# Changes to an antibody Fv against a Fis-type helix-turn-helix protein

Target, a Fis-type helix-turn-helix protein from Zetaproteobacteria (possibly a single domain of it): MKRILVIEDQTSIREIVSDLLREFELADTVAEADSIEQARQLLADACWDAIITDMSLSDGNILDLIESMQLQGYAFPPILLMSGFLYGESELRARKTGIRHILSKPFVPSKLIDCVQLMLESGRHAK

Starting Fv, numbered sequentially along each chain: VH: DVQLQESGPGLVKPSQSLSLTCTVTGYSVTGEALYNWIRQFPGNKLEWMGYINYDGEIVYNPSLKSRISITRDTSKNQFFLQLNSVTTEDTATYYCAIFRRSPDYWGQGTLVTVSA VL: DIVLTQSPTIMSVSPGEKVTLTCSASSSSSEGLVYWYQQKPGSSPKVWIYSIDYLASGVPARFSGSGSGTSYSLTISSMEAEDAASYFCLQVGKNHLTFGGGTKLELK

A model of the two together, with the target as the first chain:
Amino acid sequence: MKRILVIEDQTSIREIVSDLLREFELADTVAEADSIEQARQLLADACWDAIITDMSLSDGNILDLIESMQLQGYAFPPILLMSGFLYGESELRARKTGIRHILSKPFVPSKLIDCVQLMLESGRHAK
Amino acid sequence: DVQLQESGPGLVKPSQSLSLTCTVTGYSVTGEALYNWIRQFPGNKLEWMGYINYDGEIVYNPSLKSRISITRDTSKNQFFLQLNSVTTEDTATYYCAIFRRSPDYWGQGTLVTVSA
Amino acid sequence: DIVLTQSPTIMSVSPGEKVTLTCSASSSSSEGLVYWYQQKPGSSPKVWIYSIDYLASGVPARFSGSGSGTSYSLTISSMEAEDAASYFCLQVGKNHLTFGGGTKLELK
């Protein structure tokens, strides 16, 4: 059973991602968050097999949340980070939190599907 | 579809200023990216000179900070390099480049010779 | 000041041999990520490997990147003629981009 959390403040992007996850049967359960606040609650309330998130949301930067939860001992599942710009300091910061999967915006549906499949397979084969 | 073209004088006298223009087509200079100047010396060594980012923030290589200026004109979709007080050691091929995660875009480069 | 050292300056390799190009940074990886660029004669540089180990689009699977701290490598599992080029590492940090001196990879 694959439980995936989608974190994205732009409704059209959030719906496209969620619809593609269901259509291609990449997740059995898809939950959505439109803010850092909502993401924090969902991460505290349940376990997830993967997270697909935008870097910048209306109420902040997802990396701030990830870093703070890691300091509290939270072990994140694989994260796919969606970003229109990830270079230099921002990419270094993402790497330091353990994020390995990046999807550049704008993206076509096939690229999202490929990234998610790779991410889920990496999680199964990591030792 | 994205093309960058460097333009400016190919010959500059010592102590004068080097001024170059990068003209961008197929991509807006306000797009989320870094807009860079990079030069390549005889002997093929590369040096990053500085960038202006999409928000208009500017960062310079500290070795050039006292002599360099990078600006942009969003209405013409161009960004610019000025290097003051040049010497023969500034002879190089000058590139403009757009850095984002993937892909990067580079101009073809323009040779600038500093000679008396 | 960050200095990236690439050695050797020139490397000659026979077809089918494994190639390892190295890049040493004067400060730790906590200061930035290392990228690799390929440049062929008459062309501008082209990003080859992003942020240590991500291959750019179209880069053959025989290429890989690795490293941490102050030591980084680009590896070609089996040298092919089309791989002959100059390779530059670039460290991308908070407010600095610094190129290494480059290694020219030649086919023996």

All structures and effects on binding are computed predictions, not measurements.

## 1. Heavy-chain A33G and R101Y

Heavy-chain A33G with R101Y pushes predicted binding below the baseline, here the starting design. R101, in CDR-H3, forms a salt bridge with target E91 and lies against target L86 and I102, whereas A33 only grazes target F85. The variant cannot be placed reliably on the target. Losing the positive charge is a plausible cause, but the two changes are not separated, and neither is kept.

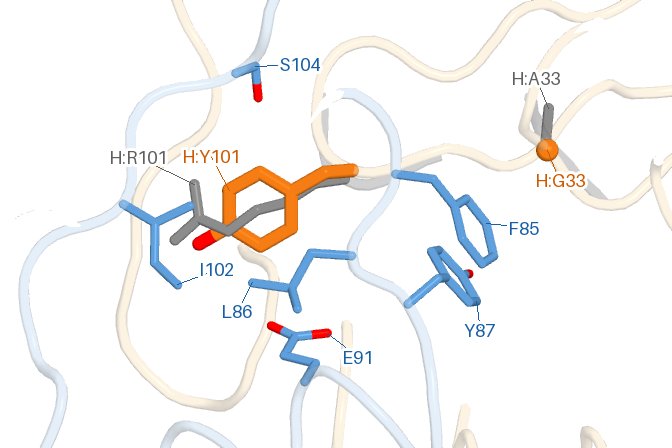
Heavy-chain A33G and R101Y near target F85, L86, E91 and I102, with old side chains gray, new ones orange and target residues blue. The close-ups each come from a single predicted structure, whose polar contacts are dashed; the text counts only contacts that most of the models share.

## 2. Light-chain S51D

Swapped into the baseline, light-chain S51D impairs predicted binding. S51, in CDR-L2, hydrogen-bonds to target E91 and makes a backbone hydrogen bond with target R95. With aspartate, no dependable binding mode emerges, probably because a carboxylate replaces a hydrogen-bond donor beside the negative E91. Serine stays.

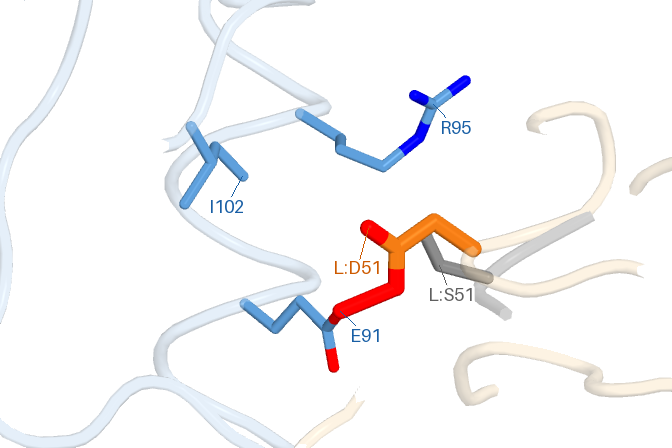
Light-chain S51D with target E91, R95 and I102.

## 3. Light-chain G93R

With light-chain G93R in place, binding is expected to increase relative to the baseline. G93, in CDR-L3, only brushes target G88 and E89, and the arginine has no persistent target contact. Elsewhere, light-chain E31 gains a salt bridge with target K96, while light-chain L33 loses contact with target R95. The benefit may be indirect, through a shift in nearby loops. G93R joins the baseline.

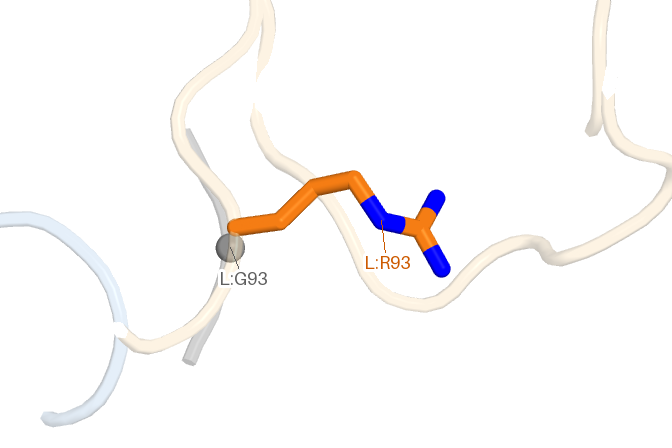
Light-chain G93R, with no target residue near enough to be drawn.

## 4. Heavy-chain A33F and R101H

With heavy-chain A33F and R101H, the modelled association deteriorates sharply, and the complex becomes uncertain. Histidine is shorter than arginine and mostly neutral, so it is a poor substitute in the salt bridge with target E91. Phenylalanine may also crowd the space near target F85. Either could be responsible, and both are dropped.

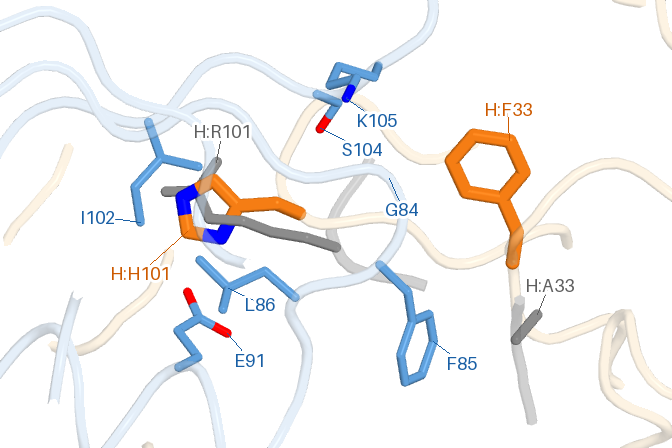
Heavy-chain A33F and R101H with target F85, L86, E91 and I102.

## 5. Heavy-chain E32R

Heavy-chain E32R moves predicted binding upward. In CDR-H1, E32 rests on target F85, while R32 reaches both F85 and target G84. No salt bridge appears, so the gain may come from covering more of this loop or from removing a negative charge beside its aromatic ring. The change is carried forward.

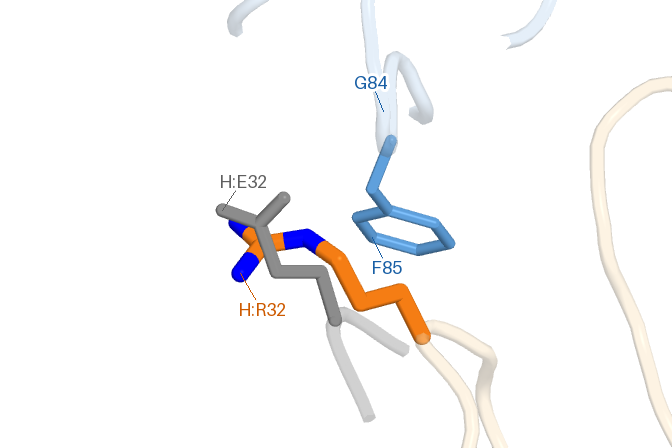
Heavy-chain E32R with target G84 and F85.

## 6. Light-chain D53G

Introduced into the baseline, light-chain D53G severely impairs predicted binding. D53, in CDR-L2, forms salt bridges with target R95 and R100. Glycine offers these arginines no countercharge and may loosen the loop, which could explain why the variant finds no reliable position. D53 is retained.

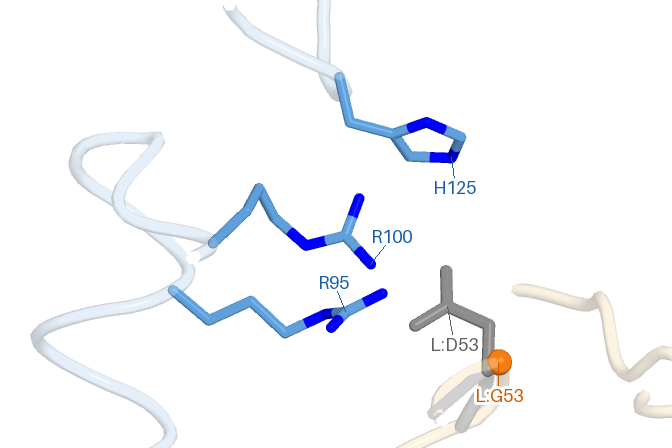
Light-chain D53G, overlaid on the baseline's pose, with target R95 and R100.

## 7. Heavy-chain S102G and light-chain L33I

Once heavy-chain S102G and light-chain L33I are made, binding is expected to rise above the baseline. Position 102, in CDR-H3, has no lasting target contact before or after. In CDR-L1, I33 keeps the leucine's contacts with target E91 and L92 and adds target G88. Heavy-chain R101 also regains contact with target L86, and light-chain Y35 now lies against E91.

Isoleucine's branching may suit the start of this target helix, and glycine may let neighboring R101 settle. Their shares are unknown, and both enter the baseline.

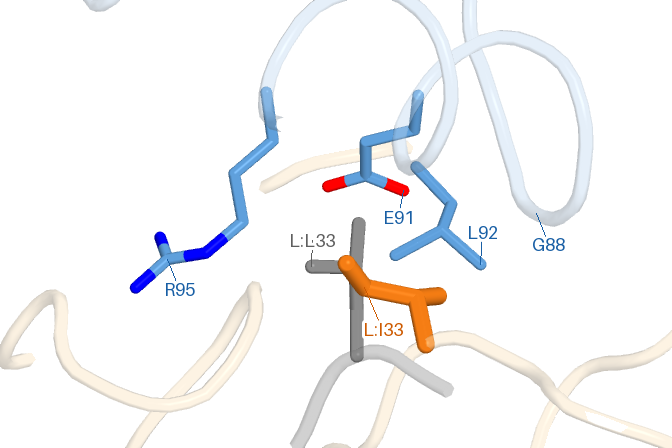
Light-chain L33I with target G88, E91, L92 and R95.

## 8. Heavy-chain Y54I with light-chain I52D and D53K

With heavy-chain Y54I and light-chain I52D and D53K, the predicted association weakens greatly. In the baseline, heavy-chain Y54 in CDR-H2 contacts target F85, light-chain I52 lies along target R95, and D53 pairs with that arginine's charge. The variant has no credible bound arrangement. Lysine facing arginine is a likely liability, but an aromatic ring and a nonpolar side chain are lost at the same time. All three changes are discarded.

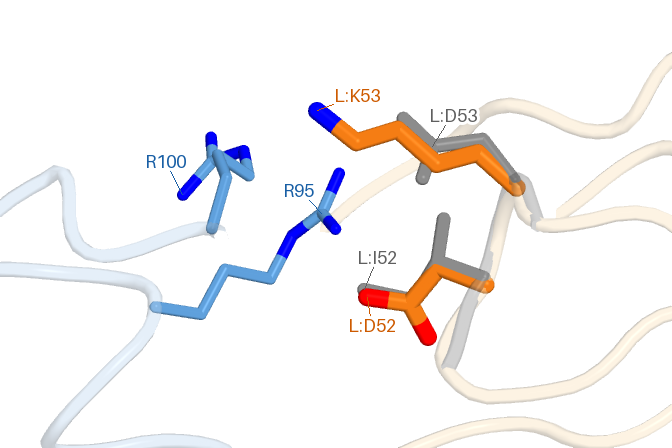
Light-chain I52D and D53K, overlaid on the baseline's pose, with target R95 and R100.

## 9. Heavy-chain L34E

Heavy-chain L34E drives predicted binding steeply downward. L34, in CDR-H1, sits against the rings of target F85 and Y87. Glutamate would have to shed water to occupy this nonpolar site, a likely reason that no convincing complex forms. Leucine stays.

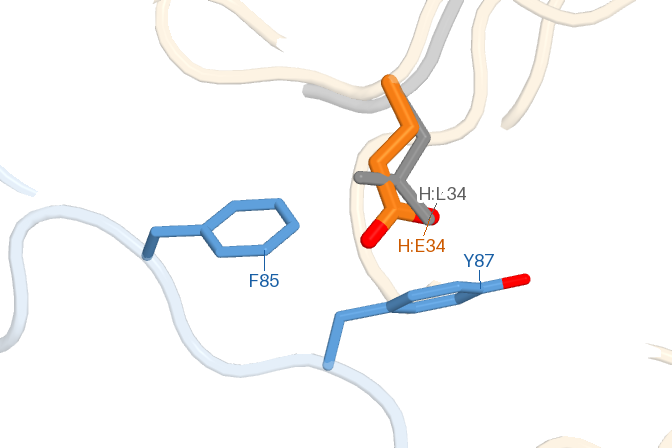
Heavy-chain L34E, overlaid on the baseline's pose, with target F85 and Y87.

## 10. Light-chain S51H

Placed in the baseline, light-chain S51H strongly impairs modelled binding. The variant's placement is uncertain, so nothing can be seen to replace the serine's hydrogen bonds with target E91 and R95. Histidine can donate a hydrogen bond but is much bulkier. Together with S51D, this suggests a tight site suited to a small, neutral donor, and S51 remains.

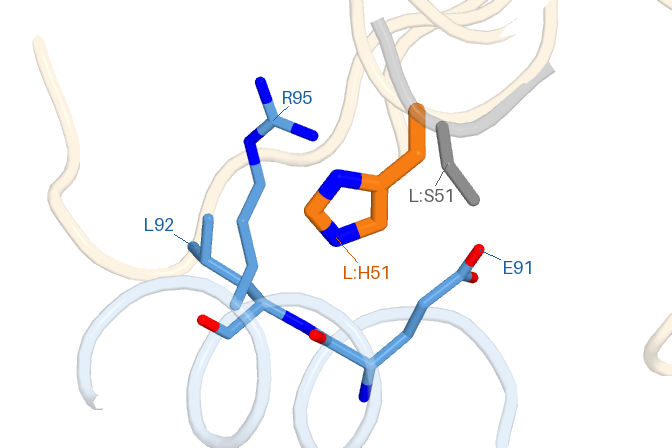
Light-chain S51H, overlaid on the baseline's pose, with target E91, L92 and R95.

## 11. Heavy-chain G102D and light-chain Y54E

Once heavy-chain G102D and light-chain Y54E are introduced, binding is expected to fall far below the baseline. Light-chain Y54, in CDR-L2, lies against target R100 and hydrogen-bonds to its backbone. E54 makes only glancing contact with target R95 and R100, despite its complementary charge. D102 stays clear of the target, but adjacent heavy-chain R101 loses target L86. The ring's shape may matter more than an added charge, though G102D could share the blame. Neither change is kept.

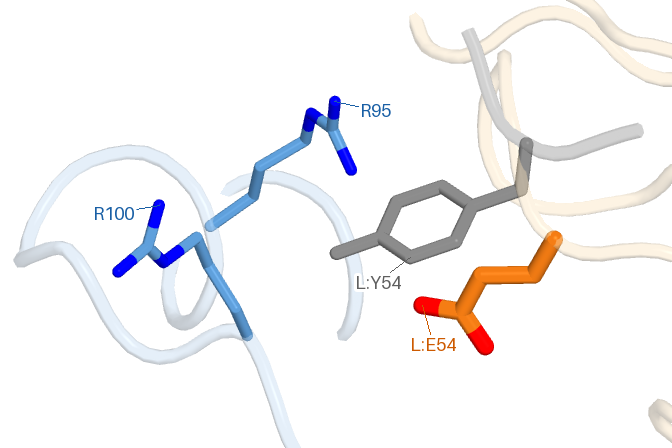
Light-chain Y54E with target R95 and R100.

## 12. Heavy-chain Y54W

With heavy-chain Y54W, the computed association deteriorates. Tryptophan contacts target F85 as tyrosine does, yet light-chain Y35 no longer lies against target E91. The larger ring may nudge the Fv out of register, although the local contacts do not explain the decline. Tyrosine is retained.

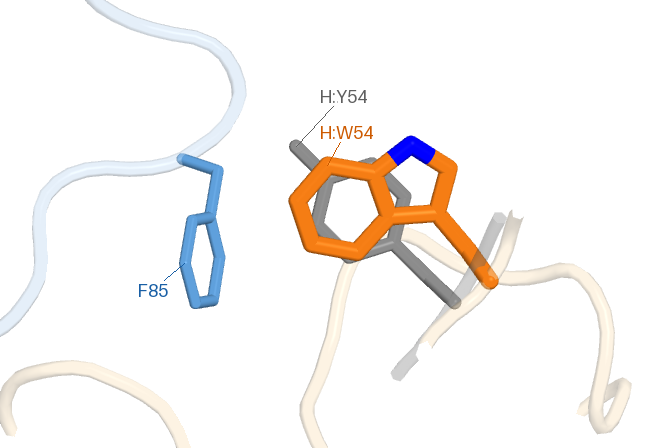
Heavy-chain Y54W with target F85.

## 13. Heavy-chain F99P

Heavy-chain F99P pushes predicted binding far down. F99, in CDR-H3, rests against target Y87, and the proline variant gives no trustworthy complex. Proline has little reach, lacks a backbone NH and restricts the chain, so it may both vacate the contact and distort the loop bearing heavy-chain R101. The baseline stands.

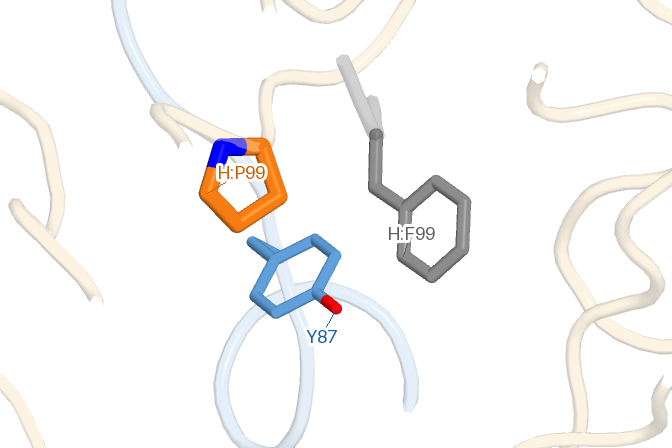
Heavy-chain F99P with target Y87.

## 14. Heavy-chain Y54W and light-chain D53H

Swapped in together, heavy-chain Y54W and light-chain D53H greatly impair predicted binding. The baseline's contact from Y54 to target F85 and its salt bridge from D53 to target R95 give way to an unresolved complex. Y54W alone costs less and still docks, so the further damage points to D53H, probably through loss of the negative charge. Both are dropped.

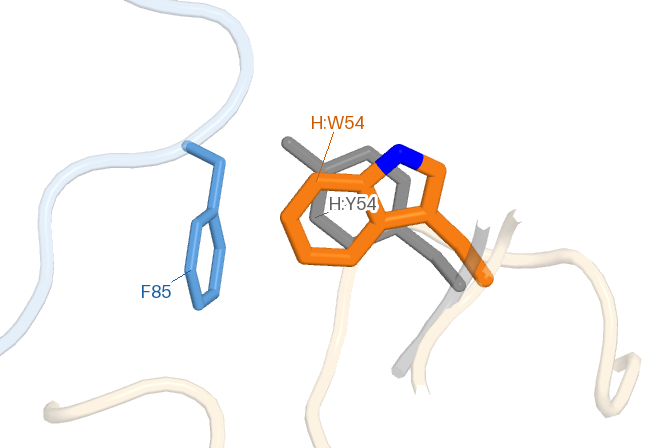
Heavy-chain Y54W, overlaid on the baseline's pose, with target F85.

## 15. Heavy-chain R32H and F99L with light-chain H96N

Once heavy-chain R32H and F99L are combined with light-chain H96N, binding is expected to exceed the baseline. H32 keeps the arginine's contacts with target G84 and F85 and adds a hydrogen bond to the G84 backbone. L99 still meets target Y87, so a ring appears unnecessary there. Light-chain position 96, in CDR-L3, has no stable target contact in either form. The new hydrogen bond is a possible explanation, but no change is tested alone. All three are carried forward.

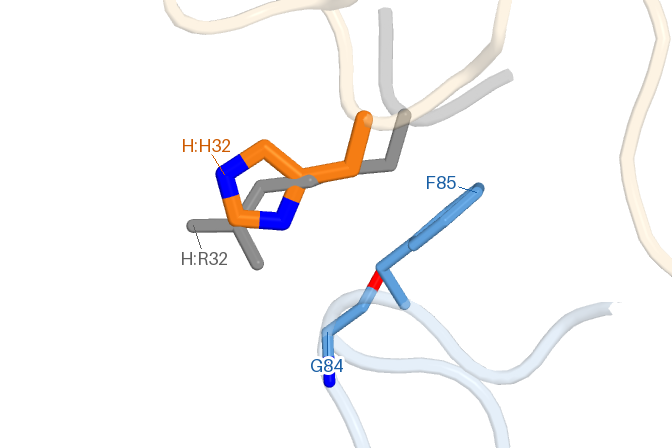
Heavy-chain R32H with target G84 and F85.

## 16. Heavy-chain R101W with light-chain E31D and V92S

With heavy-chain R101W and light-chain E31D and V92S, the modelled association worsens drastically, leaving no well-defined complex. Tryptophan cannot reproduce the salt bridge from R101 to target E91. Serine reduces the nonpolar surface that V92, in CDR-L3, presents to target Y87 and G88. E31, in CDR-L1, by now only skims target E89 and L92. The first two changes are the likelier causes, and none is kept.

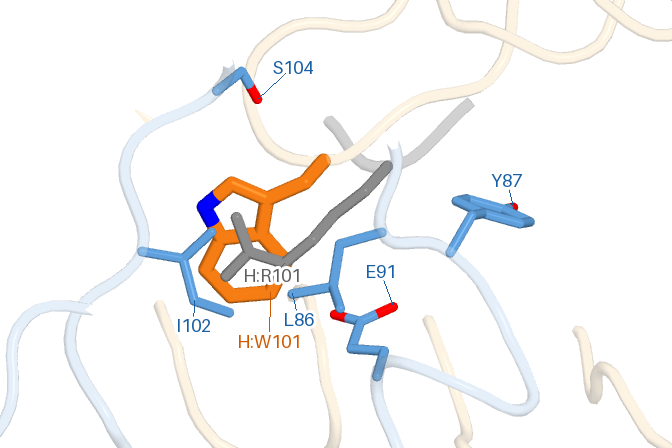
Heavy-chain R101W with target L86, Y87, E91 and I102.

## Final design and what the predictions favor

The best design comes from trial 15 and carries heavy-chain E32H, F99L and S102G with light-chain L33I, G93R and H96N. Its interface is modelled with confidence, and its predicted binding is far better than the starting design's.

Final sequence: VH: DVQLQESGPGLVKPSQSLSLTCTVTGYSVTGHALYNWIRQFPGNKLEWMGYINYDGEIVYNPSLKSRISITRDTSKNQFFLQLNSVTTEDTATYYCAILRRGPDYWGQGTLVTVSA VL: DIVLTQSPTIMSVSPGEKVTLTCSASSSSSEGIVYWYQQKPGSSPKVWIYSIDYLASGVPARFSGSGSGTSYSLTISSMEAEDAASYFCLQVRKNNLTFGGGTKLELK

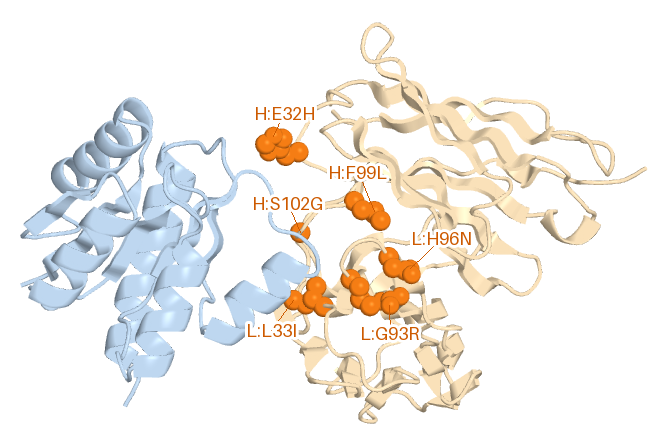
The final complex, with the target pale blue, the binder pale orange and side chains that differ from the start shown as orange spheres.

On the target loop from G84 to G88, the predictions favor mostly nonpolar cover. Heavy-chain L34 and L99 and light-chain V92 meet target Y87, while L34 and heavy-chain Y54 meet target F85. Heavy-chain position 32 does well with arginine or histidine, which both reach target G84. Light-chain I33 extends the cover to target L92.

Target E91 appears to want a positive partner, heavy-chain R101, and neutral hydrogen-bond donors, light-chain S51 and Y35. Every replacement of R101 fares worse, though always alongside other changes. Target R95 and R100 favor an acid at light-chain 53 and, less certainly, tyrosine at light-chain 54.

The predictions argue against glutamate at heavy-chain 34, tryptophan at heavy-chain 54, proline at heavy-chain 99, an acidic or bulky side chain at light-chain 51, and removal of the negative charge at light-chain 53.